Engineer: The target is a DNA-binding transcriptional regulator of the MarR family.

Target sequence: MNETTVIGSTFEISQRILLMLNTLSDMQLDEHQIAAIDFISIYAADFNILDENLHGYGNYRFSEYPARKTLISNALKQLILCRYVTLAANSSGFTYAITDSGKAFIHKIHNNYAKEYAIAVKAVIGQFEGADFKDMYQEIIRIINLSTKEMTLNE

Starting minibinder: NDDDLSEEEIQAKKEELAKTANKLIKALKNPKATEKELIKKAREFFKALRELPSDQNIDEYEEEVIAKIQAFIDSGGGDASEILVLLMDIWAQ

Predicted structure:
């Protein structure tokens, strides 16, 4: 495994998670909810939520969902070590929230991608009330299965 | 005996686990918290964790958390982030 590749992926995901938690600062989100919201947000057009995918339409875009749990977990650990994210707990496990330090860091980021990602996150939450993981997961699996079937038939 | 717990009993034990976790997390943020207080709250978290079904060697995790609390206090008590990360790993399993 290439250590540079893993570190780069974790950094990119860390930035998105921090943007998500800033956008949804009134919500307590667990790791599974964060992973699902991020995935749907970057591919929101595939889920018929927005007009365009932030991360494009590459053939491999859906094959990575099963491995994202580790990437999300590592990103959350880094955000906590940087003191941008803090923990709370409920009966389902740990939930994560942005800190004042994390908000200050995010407010220094002024680019179109960050604005579009925040819009996507809000649209996803509008589609999936209460960030219900079961509903999001079922839809993710449905879209992944449809995409895989289309690739084998059309290629 | 863990095999005999009802879903309601498991849920109640998870709520108690969350309560002890939150108390420990809050105490780690309190600059006036003593080593003795932090260790007590860590032991309460692990007592609650032992009430749930588990395949894990919880004793090793408890020893590691206690050691990190001691190091945190010895370093002047400024940054609890490593303890928080360890708690993430413990509960995720």
């Amino acid at each position: 495994m290439n250590e540079t590749t893993v570190i780069g992926s974790t950094f990119e995901i860390s930035q998105r998670i921090l943007l998500m938690l800033n956008t949804l600062s009134d919500m307590q989100l667990d790791e599974h909810q964060i992973a699902a919201i991020d995935f749907i947000s970057i591919y929101a057009a595939d889920f018929n939520i927005l007009d365009e995918n932030l991360h494009g339409y590459g053939n491999y875009r859906f094959s990575e969902y099963p491995a994202r749990k580790t990437l999300i977990s590592n990103a959350l650990k880094q955000l906590i070590l940087c003191r941008y994210v803090t923990l709370a707990a409920n009966s389902s496990g740990f939930t994560y929230a942005i800190t004042d330090s994390g908000k200050a860091f995010i407010h220094k980021i002024h680019n179109n991608y960050a604005k579009e990602y925040a819009i996507a996150v809000k649209a996803v939450i509008g589609q999936f009330e209460g960030a219900d993981f079961k509903d999001m997961y079922q839809e993710i699996i449905r879209i992944i299965n449809l995409s895989t079937k289309e690739m084998t038939l059309n290629e | 005996n863990d095999d005999d717990l009802s879903e309601e009993e498991i849920q109640a034990k998870k709520e108690e686990l969350a309560k002890t976790a939150n108390k420990l997390i809050k105490a780690l943020k309190n600059p006036k918290a003593t080593e003795k207080e932090l260790i007590k709250k860590a032991r309460e978290f692990f007592k609650a964790l032992r009430e749930l079904p588990s395949d894990q060697n919880i004793d090793e995790y408890e020893e590691e958390v206690i050691a990190k609390i001691q190091a945190f206090i010895d370093s002047g008590g400024g940054d609890a982030s490593e303890i928080l990360v360890l708690l993430m790993d413990i509960w995720a399993q």

Analyst: Everything said here about structures and binding is computed, not measured.

Engineer: The first variant changes binder D to E at position 79 and V to G at 85. Loop residue D79 forms a salt bridge with target R83; V85, in helix 4, packs against target K77, I80 and L81. What is the predicted net effect?

Analyst: A net loss in predicted binding, so the starting design remains the reference. E79 holds no steady contact, G85 only grazes target K77, and binder M88 loses some packing. Either the broken salt bridge or the missing valine side chain could be responsible.

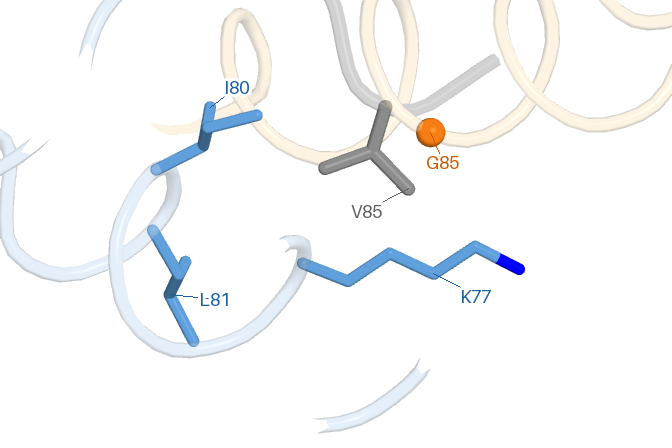
V to G at position 85 near target K77, I80 and L81, with the old side chain gray, the new orange and the target blue. Throughout, dashed lines are the polar contacts of just the one model drawn; a bond that most other predictions lack is treated as absent in the text.

Engineer: What's the verdict on N to S at 22? This helix 1 asparagine touches target A89 and hydrogen-bonds to its backbone.

Analyst: Indifferent: no real change is predicted. Serine keeps the packing but loses the hydrogen bond, and earlier residues in helix 1 lose contacts too. Binder K29 gains a bond to the target's L87 backbone, perhaps compensating. The reference stays.

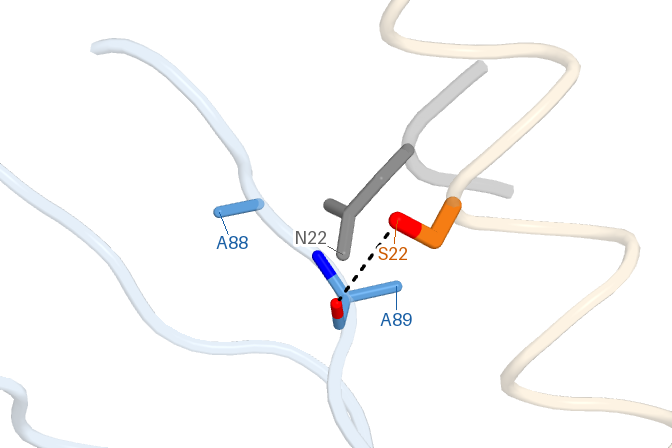
N to S at position 22, beside target A88 and A89.

Engineer: Assess K to L at 29 with L to E at 86. Binder K29 hydrogen-bonds to target T86, while binder L86 has no steady contact.

Analyst: Predicted affinity holds, and neither is kept. L29 just brushes target T86, and E86 makes no lasting contact. The lysine's hydrogen bond appears dispensable.

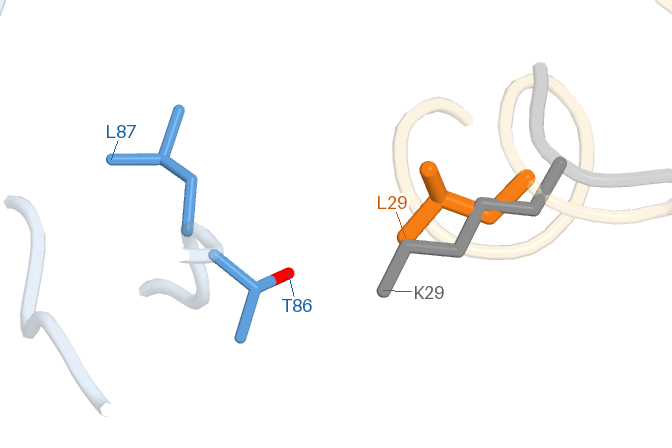
K to L at position 29, near target T86 and L87.

Engineer: What is the net effect of E to D at 15, where helix 1 grazes target S91?

Analyst: None is predicted, so the reference stands. The shorter aspartate keeps the charge and the same marginal contact, so there is probably little to lose.

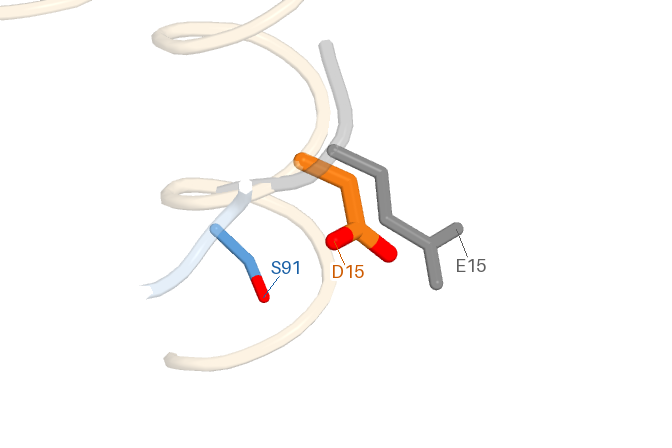
E to D at position 15, beside target S91.

Engineer: What about A to L at 21 with D to Y at 89? Binder A21 lightly touches target A89 and F94; binder D89 forms a salt bridge with target K77.

Analyst: Strongly unfavorable: much weaker predicted binding. L21 packs against both its neighbors, but Y89 finds no steady partner, and binder S81, L87 and W91 each lose packing. Crowding at 21, the lost charge pair, or both may be to blame.

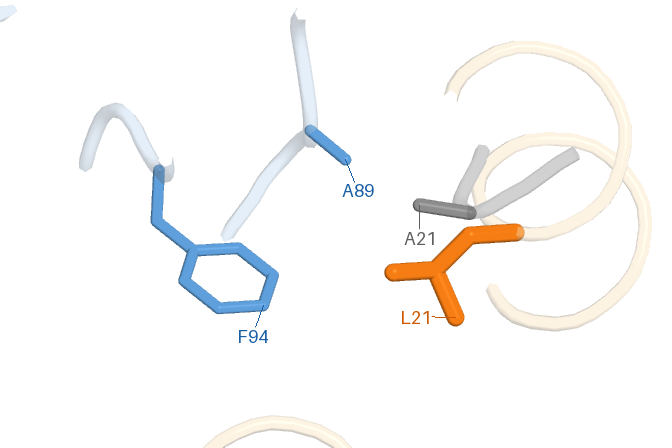
A to L at position 21, against target A89 and F94.

Engineer: Assess E to D at 15 with A to Q at 18. Binder E15 skims target S91, and A18 rests on target A89 and N90.

Analyst: It is predicted to lose a great deal of affinity. D15 has no steady contact and Q18 shifts to target G93. Binder Q11 and K14 release target S91, and N22 loses its hydrogen bond, although K29 gains one. Since the aspartate alone is neutral, suspicion falls on glutamine, whose polar tip may suit this spot poorly.

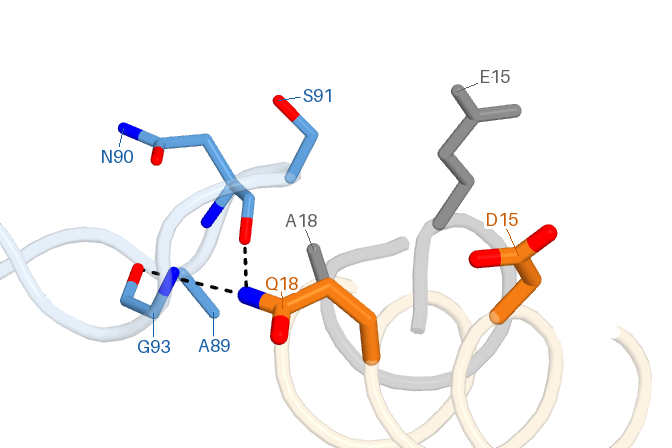
A to Q at position 18 and E to D at 15, with target A89, N90, S91 and G93.

Engineer: What is the net effect of S to N at 81, which sits in helix 4 against target I80 and L81?

Analyst: No net effect is predicted, and it isn't adopted. Asparagine retains the packing and adds a hydrogen bond to the target's I80 backbone. That bond may merely repay the cost of taking the amide out of water.

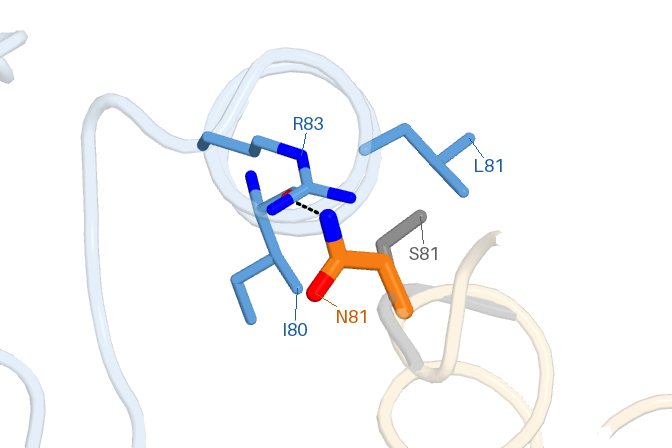
S to N at position 81, with target I80, L81 and R83.

Engineer: And the verdict on A to E at 21 with N to R at 22? The alanine grazes target A89 and F94; the asparagine bonds to that A89's backbone.

Analyst: Highly unfavorable in the prediction. The binder has no reliable placement, so new contacts can't be read. Burying glutamate beside nonpolar side chains could be costly, but arginine may contribute as well.

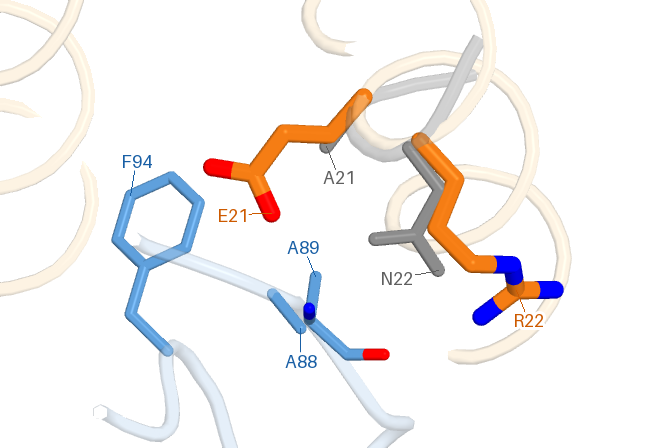
A to E at position 21 and N to R at 22, laid onto the reference pose near target A88, A89 and F94.

Engineer: Assess Q to F at 11 with K to F at 14. Binder Q11 hydrogen-bonds to target S91, and K14 leans on it.

Analyst: It is expected to lose affinity. Both rings touch the serine, but the hydrogen bond is gone. A small polar loop residue probably offers them little nonpolar surface.

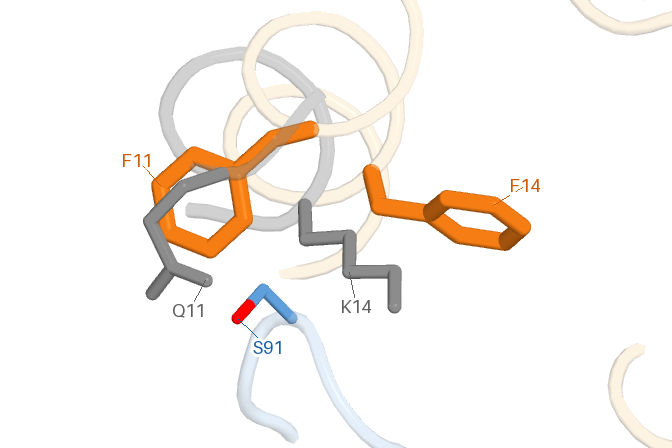
Q to F at position 11 and K to F at 14, around target S91.

Engineer: What is the net effect of K to Q at 29, the lysine that hydrogen-bonds to target T86?

Analyst: No change in predicted binding or in the reference. Glutamine makes the bond too, suggesting that positive charge is unnecessary here.

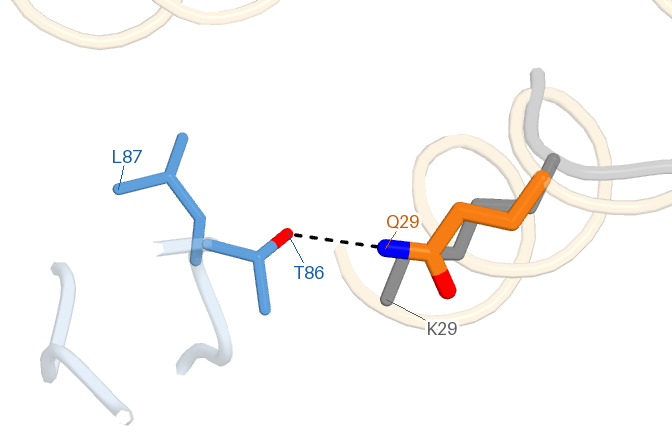
K to Q at position 29, near target T86 and L87.

Engineer: What's the verdict on W to F at 91? This helix 4 tryptophan covers target A89, G93 and F94.

Analyst: Indifferent: predicted binding is similar, and tryptophan stays. The smaller ring reaches only target F94, which suggests that this aromatic contact is the useful part.

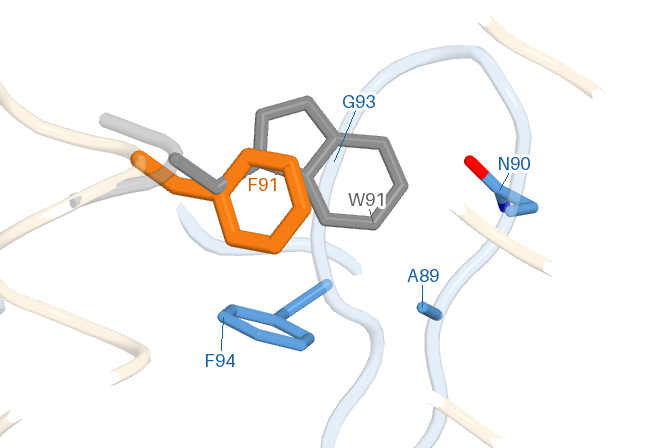
W to F at position 91, with target A89, N90, G93 and F94.

Engineer: Assess M to G at 88. The binder's methionine nestles among target K77, I80, L87 and Y96.

Analyst: Affinity is predicted to fall. Glycine barely reaches target L87 and F94. It likely leaves a hydrophobic hollow unfilled, and may also loosen helix 4.

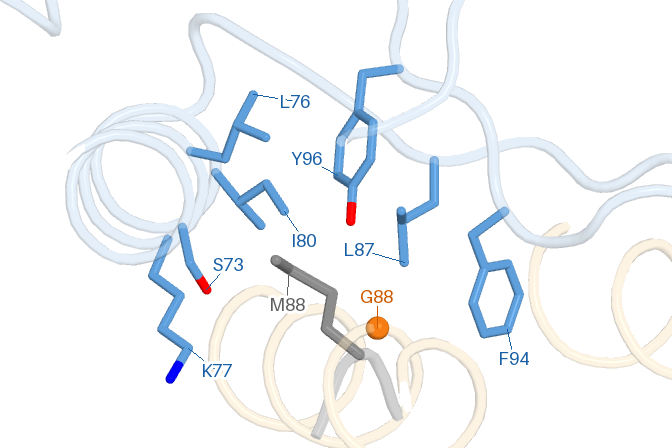
M to G at position 88, among target S73, L76, K77, I80, L87, F94 and Y96.

Engineer: What is the net effect of A to S at 48 with L to F at 84? Binder A48, in helix 2, has no steady contact; L84, in helix 4, packs against target I80 and L87.

Analyst: A net gain in predicted binding, making this variant the reference. F84 has the same partners, and S48 stays off the interface. Binder K29 gains a bond to the target's L87 backbone, while M88 loses touch with that residue. The larger ring plausibly fills the hydrophobic patch better, though neither replacement is seen alone.

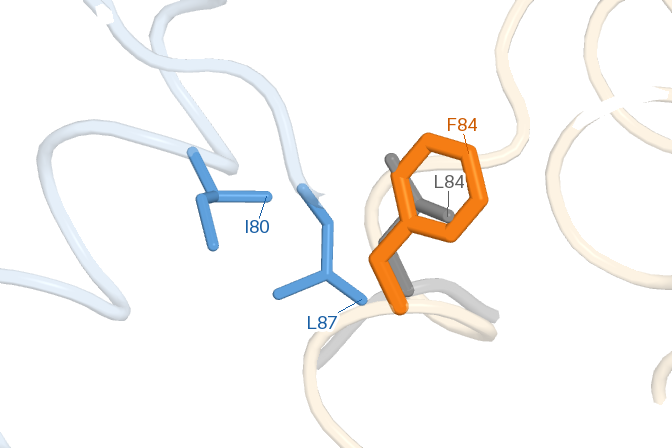
L to F at position 84, against target I80 and L87.

Engineer: On that reference, what's the verdict on K to E at 14 with N to Y at 22? Binder K14 touches target S91, and N22 bonds to the target's A89 backbone.

Analyst: Unfavorable: weaker predicted binding. E14 loses contact, and Y22 packs on target A89 without the bond. Binder Q11 and A18 also lose their hold. Serine at 22 gives up that bond harmlessly, so tyrosine's bulk or the charge reversal seems a likelier cause.

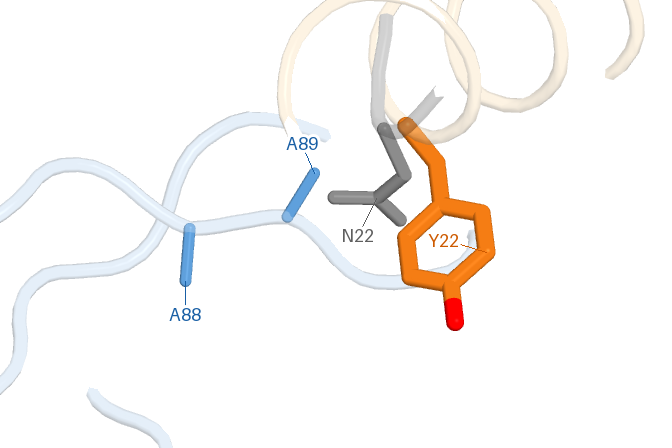
N to Y at position 22, beside target A88 and A89.

Engineer: Assess K to L at 14 with A to L at 18. The lysine rests on target S91, the alanine on target A89 and N90.

Analyst: A large loss of affinity is predicted. L14 has no steady partner, while L18 meets target N90, S91 and G93. Binder Q11 loses its hydrogen bond, I25 leaves target F94, and W91 leaves target A89. The branched leucine at 18 may fit the loop awkwardly, but its effect can't be separated from that at 14.

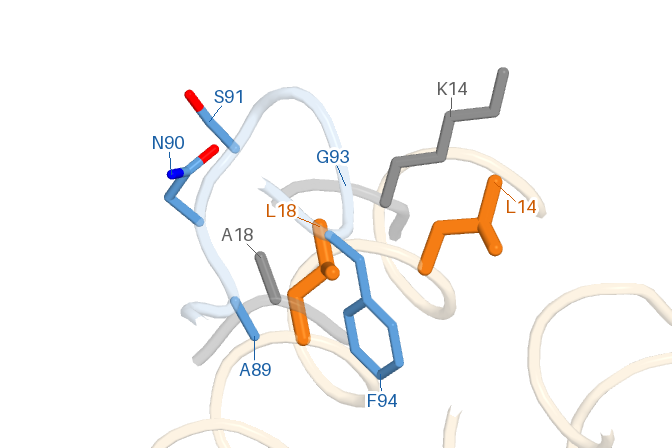
A to L at position 18 and K to L at 14, with target A89, N90, S91, G93 and F94.

Engineer: What is the net effect of I to V at 25 with E to L at 82? Binder I25 now packs against target L87, A88 and F94; E82 grazes target L81.

Analyst: A large net loss in predicted binding. Valine retains only target L87, L82 remains marginal, and binder Q11, K14 and A18 lose contacts. The shorter side chain may undermine helix 1's seat on the target's strands, though losing the glutamate could matter too.

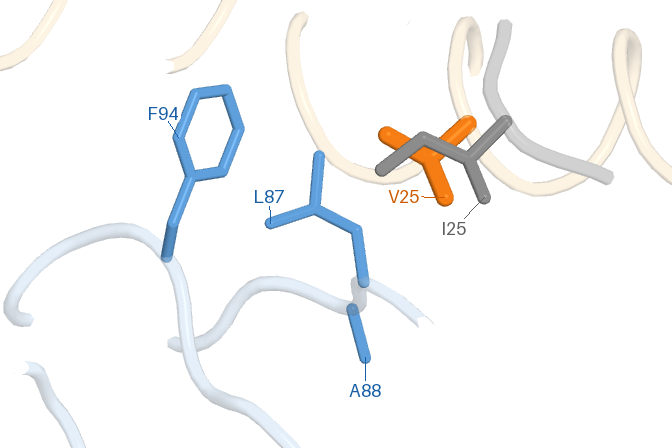
I to V at position 25, with target L87, A88 and F94.

Engineer: What's the verdict on E to D at 15 with E to V at 82? These glutamates just brush target S91 and L81, respectively.

Analyst: Unfavorable: predicted binding weakens. Yet D15 gains a hydrogen bond to target S91, V82 still grazes target L81, and binder M88 picks up target F94, so the contacts don't explain it. Aspartate alone is neutral in the starting design, which hints at valine, a poor helix former.

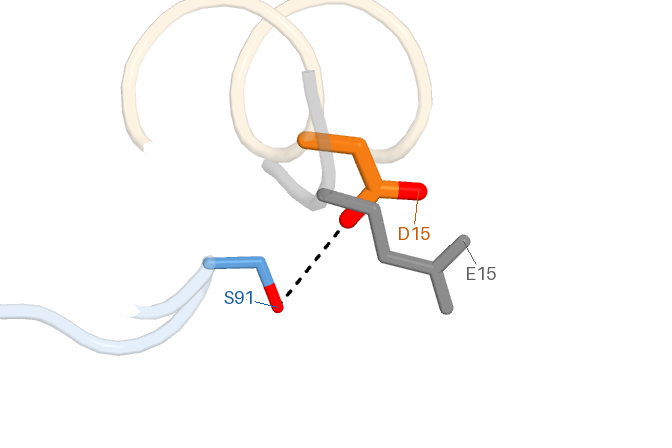
E to D at position 15, near target S91.

Engineer: Assess A to F at 18, where the binder's alanine lies against target A89 and N90.

Analyst: It is predicted to gain affinity and becomes the reference. The ring lies on target S92, G93 and F94. Binder E15 gains packing on target S91, and M88 on target L87, while Q11 and K14 release that serine and N22 loses its hydrogen bond. A flat ring probably fits over the glycine and reaches target F94, which neither glutamine nor leucine does.

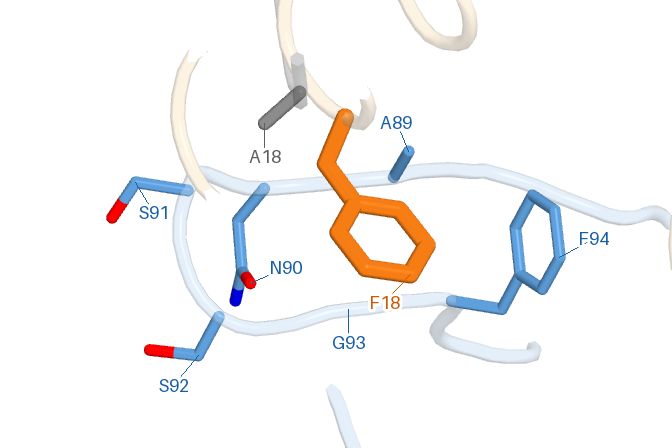
A to F at position 18, with target A89, N90, S91, S92, G93 and F94.

Engineer: Which design is best overall?

Analyst: That one, carrying A to F at 18, A to S at 48 and L to F at 84. Its predicted binding is far better than the starting design's, with a confidently modelled interface.

Final sequence: NDDDLSEEEIQAKKEELFKTANKLIKALKNPKATEKELIKKAREFFKSLRELPSDQNIDEYEEEVIAKIQAFIDSGGGDASEIFVLLMDIWAQ

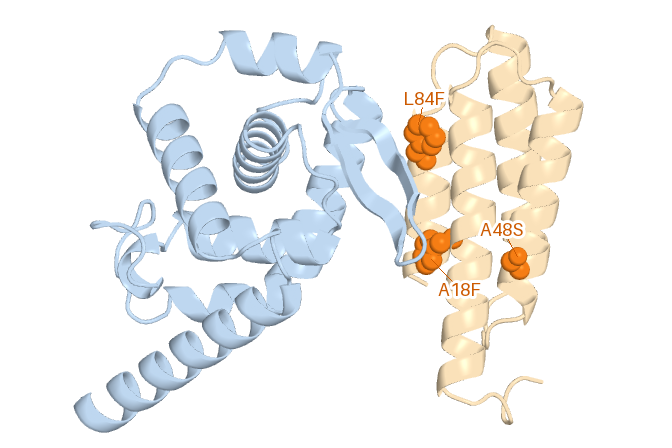
The final complex, with the target pale blue, the binder pale orange and side chains that differ from the start as orange spheres.

Engineer: What does this target want from a binder?

Analyst: The predictions favor hydrophobic packing from helices 1 and 4. That means phenylalanine at binder position 18 over target S92, G93 and F94, and probably isoleucine at 25 and phenylalanine at 84 around target L87. Binder V85 and M88 cover target K77 and I80, and either tryptophan or phenylalanine at 91 serves against target F94. Binder D79 and D89 pair with target R83 and K77 and seem worth keeping, though neither is changed alone. Individual hydrogen bonds from binder positions 22, 29 and 81 appear to matter less.

The predictions disfavor glycine at binder position 88. From paired replacements, they more tentatively argue against glycine at 85, enlarging 21, glutamine or leucine at 18, very bulky residues at 22, shortening 25, replacing the polar residues at 11 and 14 with hydrophobic ones, and aliphatic side chains at 82.